Fitting a nanobody to a bacterial MoaD/ThiS family protein

The site on this bacterial MoaD and/or ThiS family protein is crowded with charge. Its helices and loops present acidic and basic side chains beside a few nonpolar ones, so a binder must replace the water around charged groups while finding enough surface to pack against.

Target sequence: MADTETTIRIPTQLRTLTGGQEEVKAQGATVAEIIEHLERAHPGIRARLLDDKGVRRFVNIFVGDEDIRFLDGLATPLKTGDQITIVPAIAGGA

Starting nanobody: QVQLQESGGGLVQAGGSLRLSCTASGRSFSIYDMGWFRQAPGKEREFVATVTAFGSYTDYADSVKGRFTISRDNAKNTVYLQMNSLKPEDTAVYYCAASKSFLFRDPEEVDYWGQGTQVTVSS

Backbone model:
């Protein structure tokens, strides 16, 4: 199990899955591992972020200021102190 | 649709090792958790091991902890079961399983089953 701890900012639409928390912590060496930790801690969240083709079309995932689509995607590595932000594209008025 | 094909079964002496492989076909397999179950004659199919889609978590039946290791290689669409220190009671048909349910242990949670491969451990 990876032991890099990351703070994840949770959009309003997903907070019912996190008990109302705006930020949660999760451990993982990559974004993929973080999502698996989040699912273990907050069941149902993986299905809101991923589908059969990867990150859902209407979801953006940022490490710091960079969308992981412009990095290594779900394989994007994480360092202690990194922040992940989950942003639903639908909320942005698409 | 996912189709699962096991290989690597066979006859092995007690104390020996065997590695099972299961290759999946289907372009969307990478978001499935994968696992192994086994069924000995006259017994119910029982959970052996499971690994999450990206490999972050594994779970094992108590009877195999420390002896069996599940792993996966998503680039090859393949899940493995390394079986060490085999015992006659490990004799069974081993089934590869795939599920969208997180870290599944219950056969009812399985979305796709393989056809099975026989493992026989002689004393």
């Amino acid at each position: 199990m990876a032991d890099t701890e990351t703070t994840i900012r949770i959009p309003t639409q997903l907070r019912t899955l996190t008990g109302g928390q705006e930020e949660v912590k999760a451990q993982g060496a990559t974004v993929a591992e973080i999502i698996e930790h989040l699912e273990r801690a907050h069941p149902g969240i993986r299905a809101r972020l991923l589908d059969d083709k990867g990150v859902r079309r209407f979801v953006n995932i940022f490490v710091g200021d960079e969308d992981i689509r412009f990095l290594d995607g779900l394989a994007t590595p994480l360092k202690t102190g990194d922040q992940i932000t989950i942003v639903p594209a639908i909320a942005g008025g698409a | 649709q996912v189709q699962l094909q096991e290989s690597g079964g066979g006859l092995v002496q007690a104390g020996g090792s065997l590695r099972l492989s299961c290759t999946a076909s289907g372009r969307s397999f990478s978001i499935y958790d994968m696992g192994w179950f086994r069924q000995a004659p006259g017994k119910e199919r029982e959970f052996v091991a499971t690994v999450t889609a990206f490999g972050s978590y594994t779970d094992y039946a108590d009877s195999v902890k420390g002896r069996f290791t599940i792993s996966r290689d998503n680039a090859k669409n393949t899940v493995y079961l390394q079986m060490n220190s085999l015992k006659p009671e490990d004799t069974a048909v081993y089934y590869c399983a795939a599920s969208k349910s997180f870290l599944f242990r219950d056969p009812e949670e399985v979305d796709y089953w393989g056809q099975g491969t026989q493992v026989t451990v002689s004393s």

Residues are numbered sequentially along each chain, not by an antibody scheme. All structures and outcomes here are computed rather than measured. Each variant is compared with the template, the best design so far, and every change is in the binder.

Initially, the binder's CDR2 loop (Thr52 to Tyr57) gathers around target Glu36. Binder Ile31 and Asp33 contribute from CDR1, and Lys100 and Phe102 from CDR3.

Are Gly55→Ser, Tyr57→Leu and Phe102→Trp together deleterious to binding? Prediction: Yes, severely, and no reliable pose emerges. In the template, Gly55 grazes target Glu36, Tyr57 lies against Glu36, His37 and Arg40, and Phe102 meets Glu36, Glu39 and Arg40. Reshaping both aromatic contacts may spoil the fit, but no change is isolated.

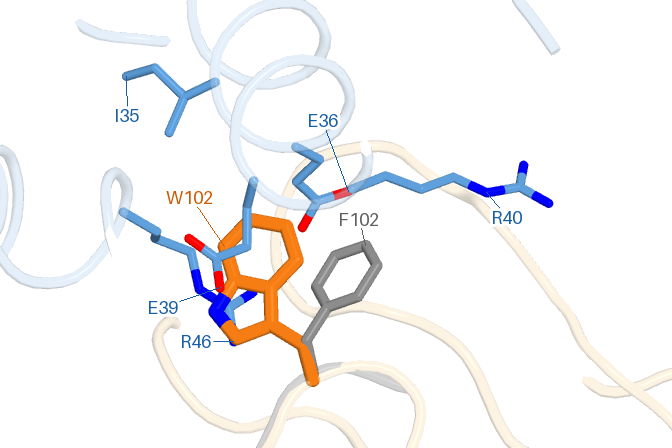
Phe102→Trp is overlaid on the template pose near target Glu39 and Arg40, with the old side chain gray, the new orange and the target blue. These views use one predicted model apiece and draw its polar contacts as dashes; the text goes by what most predictions agree on, which may be fewer bonds.

Say whether Phe54→Trp, Tyr57→Leu and Ser101→Gly raise binding. Prediction: They don't; they lower it sharply, leaving the pose uncertain. Binder Phe54 normally nestles among target Ala32, Glu36, Leu50 and Leu74, a largely nonpolar patch where tryptophan may be too bulky. The ring at 57 also goes, while Ser101 only brushed target Arg46.

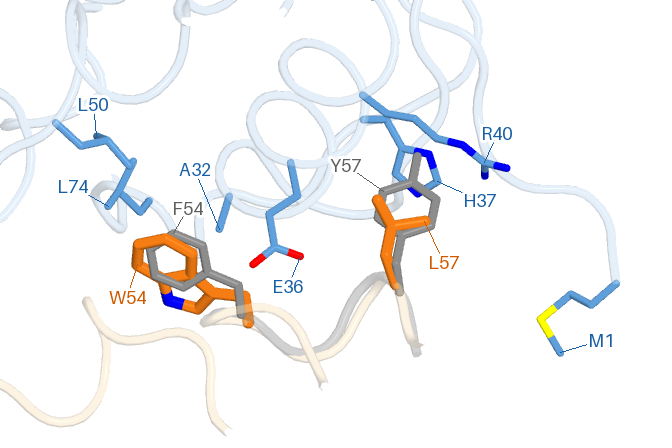
Phe54→Trp and Tyr57→Leu are shown with target Glu36, His37, Leu50 and Leu74.

Could Ser56→Thr give the binder a tighter hold on the target? Prediction: Yes, a tighter hold. Threonine keeps serine's packing and its backbone and side-chain hydrogen bonds with target Glu36, and now also touches Glu33. Its extra methyl group probably adds contact without sacrificing the hydroxyl. This variant becomes the template.

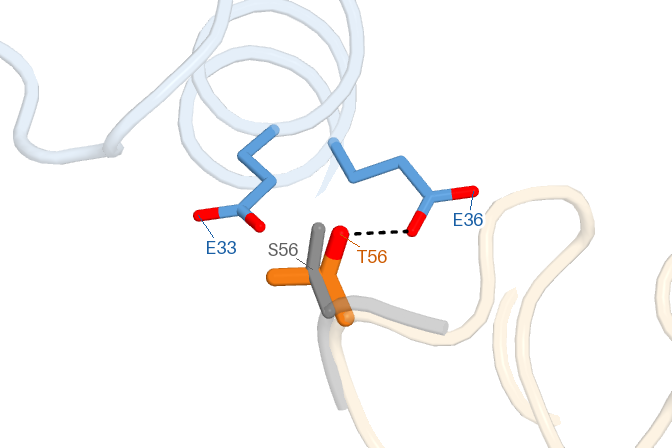
Ser56→Thr is shown with target Glu33 and Glu36.

Is combining Ser28→Thr, Ser30→Asp, Asp33→Leu and Tyr57→Trp deleterious? Prediction: Yes, strongly; the binder cannot be placed with confidence. Neither serine had a steady target contact. Binder Asp33 sits near the like charge of target Glu36 but forms a salt bridge with Arg46, so leucine removes an attraction along with a possible repulsion. The larger ring at 57 may also contribute.

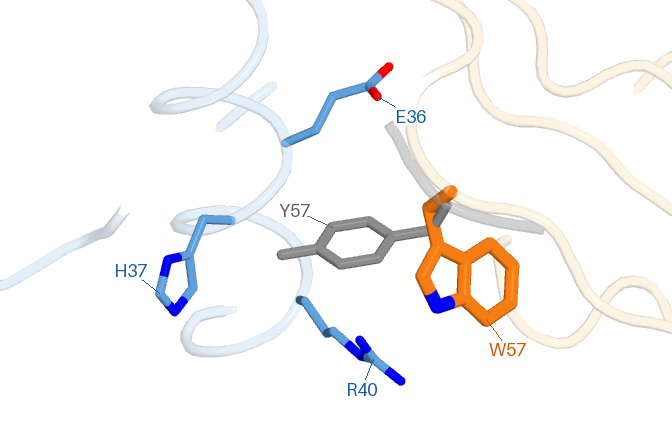
Tyr57→Trp is overlaid on the template pose beside target Glu36, His37 and Arg40.

Say whether Phe102→Trp alone raises binding. Prediction: It doesn't; it lowers it. In this template, phenylalanine rests on target Glu39 and Arg40, and tryptophan extends that to Glu36 and Arg46. The contacts do not explain the loss, but they show that touching more of the target need not mean fitting it better.

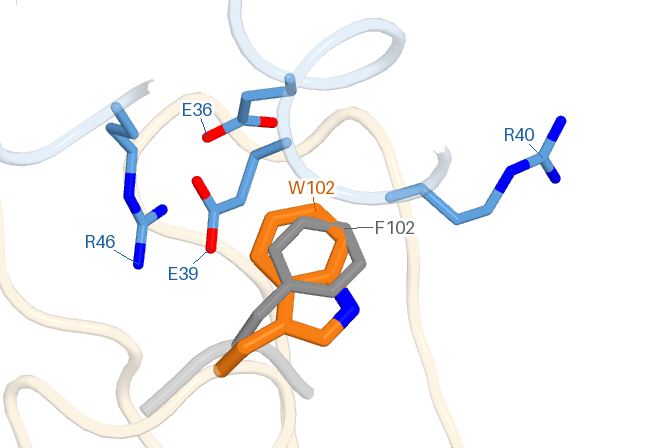
Phe102→Trp is shown with target Glu36, Glu39, Arg40 and Arg46.

Could Asp33→Val, Phe54→Lys, Thr56→Ile and Tyr57→Trp tighten the hold? Prediction: No, the hold is far looser, with no dependable pose. Valine cannot pair with target Arg46, isoleucine has no hydroxyl for Glu36, and lysine brings charge toward Leu50 and Leu74. Any of these, or the bulk at 57, could be responsible.

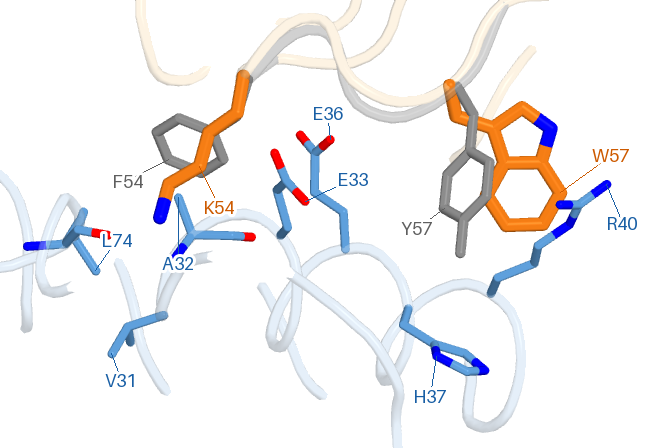
Tyr57→Trp and Phe54→Lys are overlaid on the template pose near target Glu36, Arg40 and Leu74.

Are Thr52→Ser, Ala53→Gln and Lys100→Arg deleterious? Prediction: No; they are advantageous. Binder Ser52 keeps the hydrogen bond to target Glu36, though not threonine's packing. Gln53 retains the backbone bond to Glu36 and gains a hydrogen bond to target Arg46, while Arg100 preserves the backbone bond to Arg46. Binder Ile31 loses contact with target Asp51. Glutamine's longer polar reach is a plausible source of the gain, but it is not tested alone. All three changes enter the template.

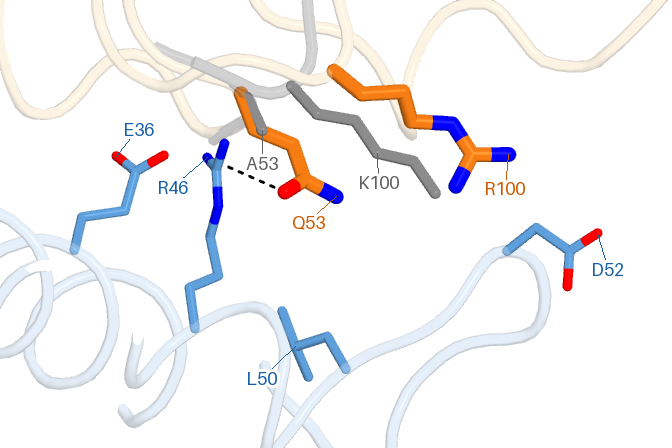
Ala53→Gln and Lys100→Arg are shown with target Glu36, Arg46 and Asp52.

Say whether Ile31→Arg, Phe54→His, Tyr57→Asn and Phe102→Gln raise binding. Prediction: They don't; it falls steeply, and the pose is unresolved. Arginine might seem suited to target Asp52, which Ile31 touches. However, all three aromatic packing residues become more polar at once, which could mask any benefit.

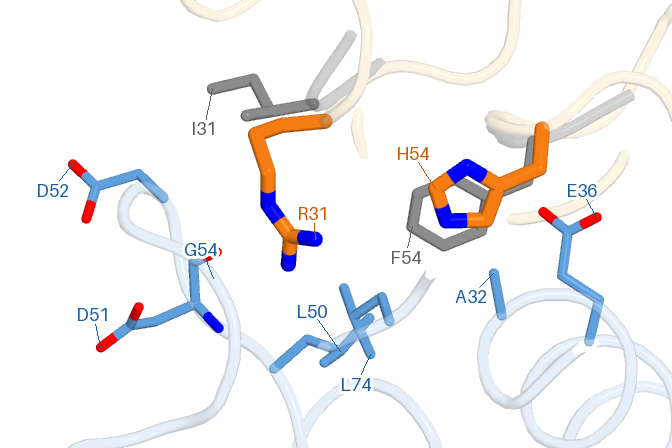
Ile31→Arg and Phe54→His are overlaid on the template pose near target Leu50, Asp51, Asp52 and Leu74.

Could Arg100→Phe give a tighter hold? Prediction: No, a much looser one, without a trustworthy pose. Binder Arg100 has a backbone hydrogen bond to target Arg46, which phenylalanine could in principle keep. A rigid nonpolar ring may instead be a poor neighbor for the nearby acidic Asp52 of the target.

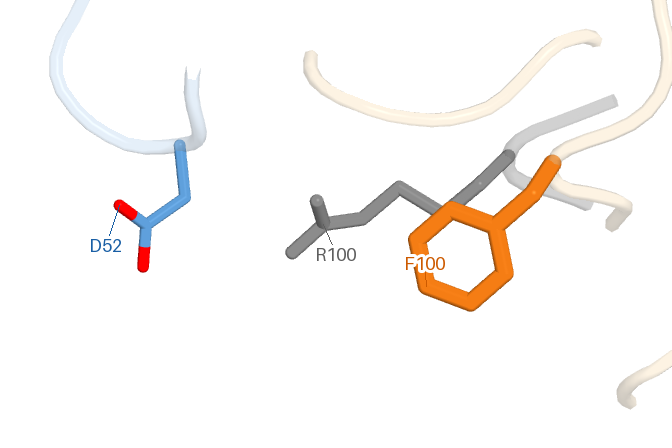
Arg100→Phe is shown with target Asp52.

Is the set Asp33→Ser, Phe54→Pro, Tyr57→Lys and Ser101→Pro deleterious? Prediction: Yes, heavily, and no clear pose is found. The salt bridge to target Arg46 and two packing rings are removed. Proline also restricts the loops and lacks the backbone NH that position 54 probably offers to target Glu36. These effects cannot be separated.

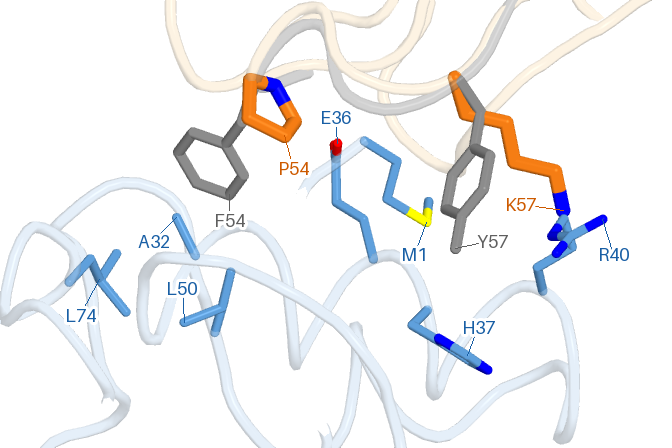
Phe54→Pro and Tyr57→Lys are overlaid on the template pose near target Glu36, Arg40 and Leu50.

Say whether Tyr57→Thr raises binding. Prediction: It doesn't; it lowers it drastically, and the pose becomes unreliable. Threonine has a hydroxyl but is probably too short to cover target Glu36, His37 and Arg40 as tyrosine does. This single change points to the ring as important, since a flat face can lie against even charged side chains.

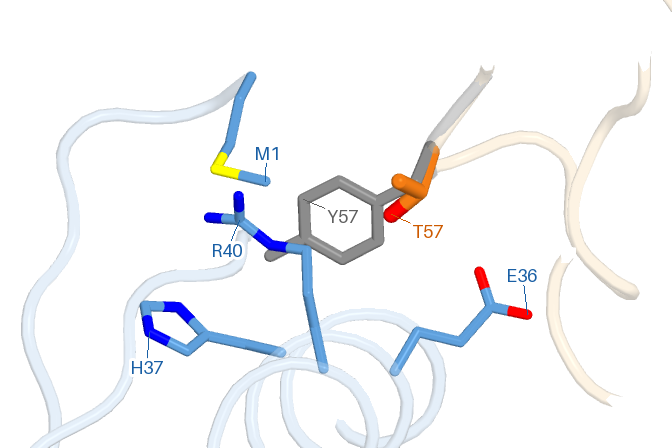
Tyr57→Thr is overlaid on the template pose beside target Glu36, His37 and Arg40.

Could Asp33→Leu, Phe54→Arg and Phe102→Tyr strengthen the hold? Prediction: No, they weaken it greatly, leaving no convincing pose. Leucine gives up the charge pair with target Arg46, and arginine brings charge to the nonpolar patch. Tyrosine adds only a hydroxyl to the ring facing target Glu39, Arg40 and Arg46, and its own effect is unknown.

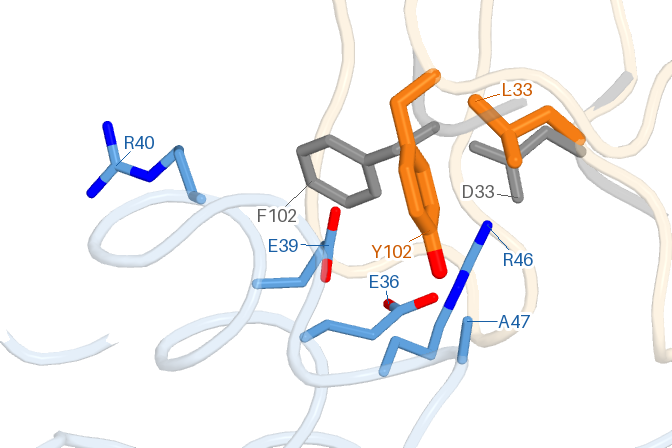
Phe102→Tyr and Asp33→Leu are overlaid on the template pose near target Glu36, Glu39 and Arg46.

Is Arg100→Asp deleterious to binding? Prediction: Yes, deleterious. The backbone hydrogen bond to target Arg46 survives, so the direct contacts offer no explanation. Reversing the charge near target Asp52 may introduce repulsion.

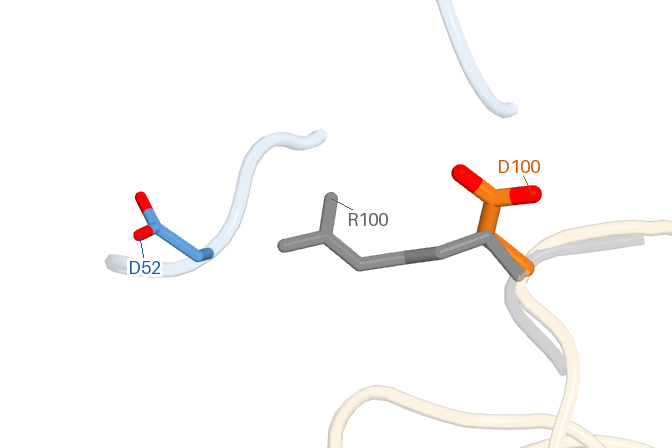
Arg100→Asp is shown with target Asp52.

Say whether Arg100→Asn raises binding. Prediction: It doesn't; it lowers it. The backbone bond again persists, but binder Phe102 loses its contact with target Arg46. Asparagine is neutral, so repulsion cannot account for every loss here. A preference for a long, positive side chain fits the phenylalanine, aspartate and asparagine results alike.

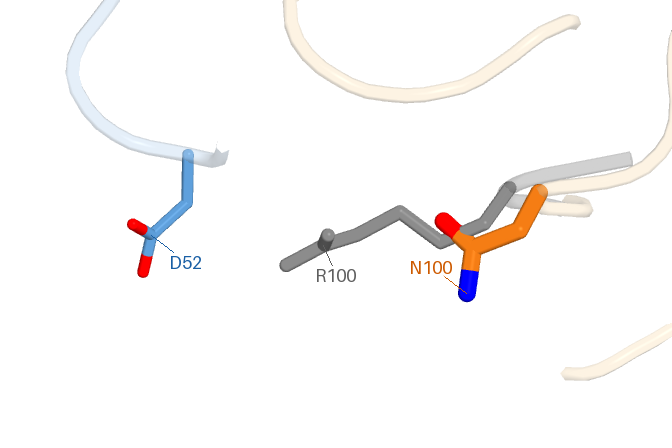
Arg100→Asn is shown with target Asp52.

Could Ile31→Ser, Thr56→Ser, Tyr57→Phe and Glu108→Ser give a tighter hold? Prediction: Yes, a tighter hold. Binder Ser31 still touches target Asp52, and Ser56 keeps its bonds to Glu36 while giving up Glu33. Phe57 covers Glu36, His37 and Arg40 as before, suggesting that the tyrosine hydroxyl is dispensable. Position 108 has no steady contact either way, though removing its charge might suit an acidic site. These contacts do not reveal which change helps. All four join the template, undoing the earlier Ser56→Thr.

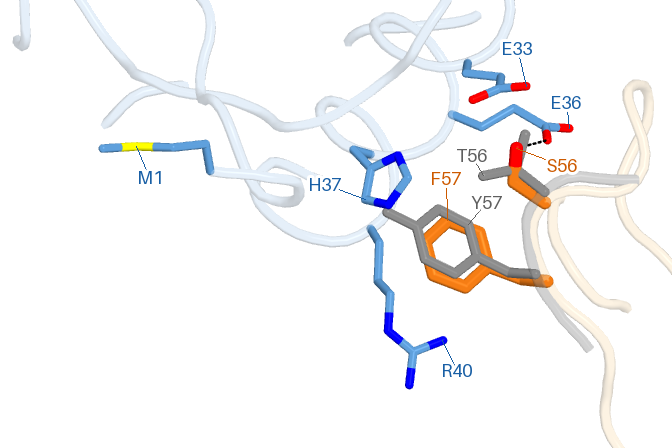
Tyr57→Phe and Thr56→Ser are shown with target Glu33, Glu36, His37 and Arg40.

Are Asp33→Ser, Phe54→Leu and Ser101→Arg deleterious? Prediction: Yes, markedly, with no credible pose. Leucine is nonpolar but may not fill the space by target Leu50 and Leu74 as a ring does. The salt bridge to target Arg46 also goes, and position 101 brings a like charge near that arginine, so the cause stays open.

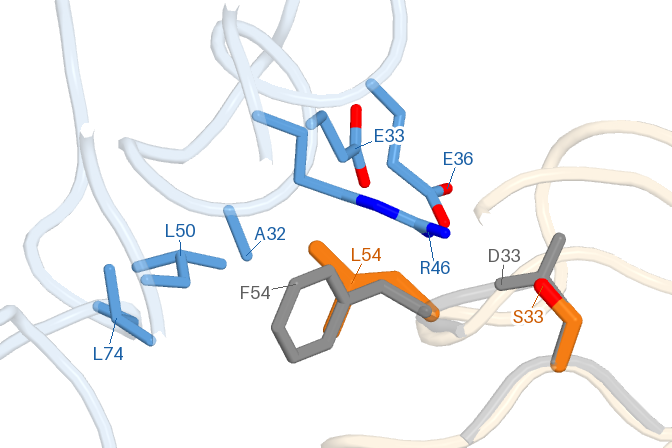
Phe54→Leu and Asp33→Ser are overlaid on the template pose near target Arg46, Leu50 and Leu74.

Say whether Phe54→Val, Gly55→Asn and Arg100→Gln raise binding. Prediction: They don't; it drops a long way, and the pose is in doubt. Valine offers less packing surface, and glutamine removes a positive charge. Binder Gly55 makes a backbone hydrogen bond to target Glu36 in this template, and adding a side chain could distort that turn. No one change can be blamed.

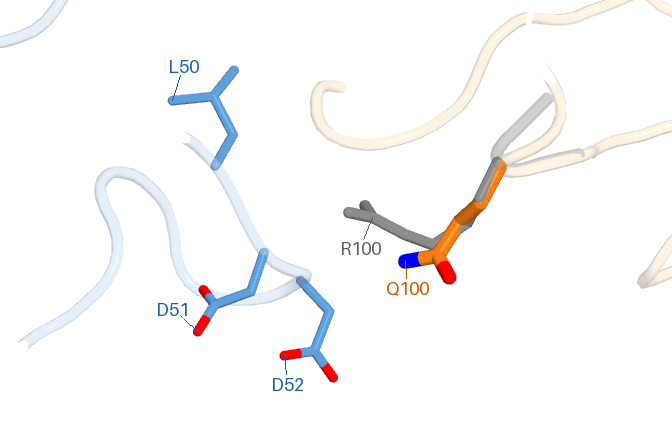
Arg100→Gln is overlaid on the template pose near target Leu50, Asp51 and Asp52.

Could Asp33→Ser, Gln53→Ala, Phe57→Leu and Phe102→Trp tighten the hold? Prediction: No, they loosen it severely, and the binder has no settled placement. The salt bridge and the glutamine hydrogen bond to target Arg46 are removed together, while both rings against target Arg40 are replaced. The losses may compound.

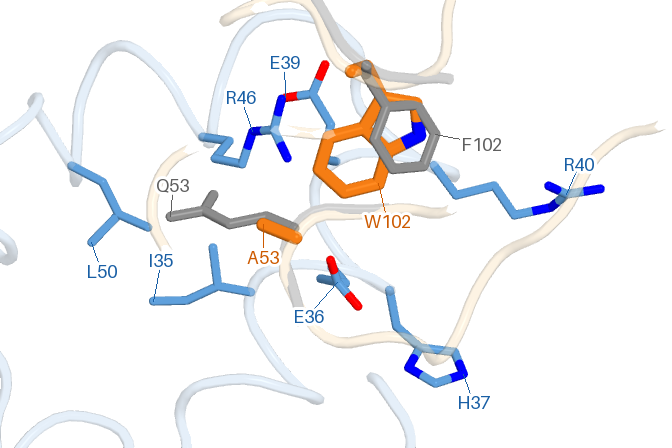
Phe102→Trp and Gln53→Ala are overlaid on the template pose near target Glu36, Arg40 and Arg46.

The best design overall is the template carrying Ile31→Ser, Thr52→Ser, Ala53→Gln, Tyr57→Phe, Lys100→Arg and Glu108→Ser. It is predicted to bind far better than the start, with a confidently modelled interface. In it, binder Arg27 also forms a salt bridge with target Asp52, and binder Ser28 hydrogen-bonds to that residue's backbone.

Final nanobody: QVQLQESGGGLVQAGGSLRLSCTASGRSFSSYDMGWFRQAPGKEREFVATVSQFGSFTDYADSVKGRFTISRDNAKNTVYLQMNSLKPEDTAVYYCAASRSFLFRDPSEVDYWGQGTQVTVSS

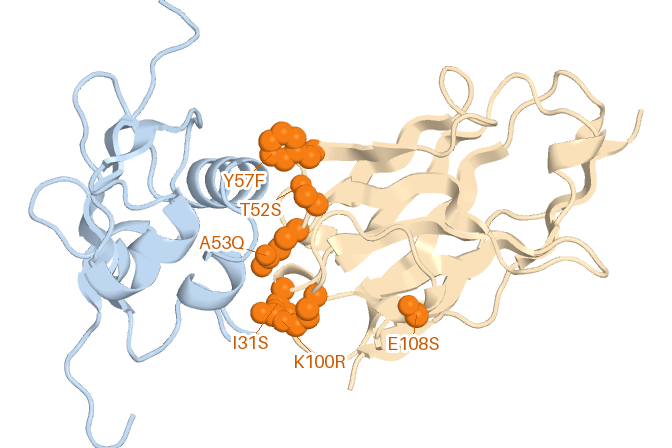
The final complex has the target in pale blue, the binder in pale orange and side chains that differ from the start as orange spheres.

The predictions favor a binder that surrounds target Glu36 with hydrogen bonds, using small hydroxyl side chains at 52 and 56 and the backbone from 53 to 56. They favor meeting target Arg46 with binder Asp33, Gln53 and the backbone of position 100, where a long, positive side chain does best. Three binder rings supply the main packing: Phe54 by target Leu50 and Leu74, phenylalanine or tyrosine at 57 across His37 and Arg40, and Phe102 against Glu39, Arg40 and Arg46.

The clearest things to avoid, each predicted to hurt on its own, are threonine at 57, tryptophan at 102, and phenylalanine, aspartate or asparagine at 100. Every variant replacing Asp33, Phe54 or Gly55 also fares far worse, but always alongside other changes, so the case for keeping those residues is less direct.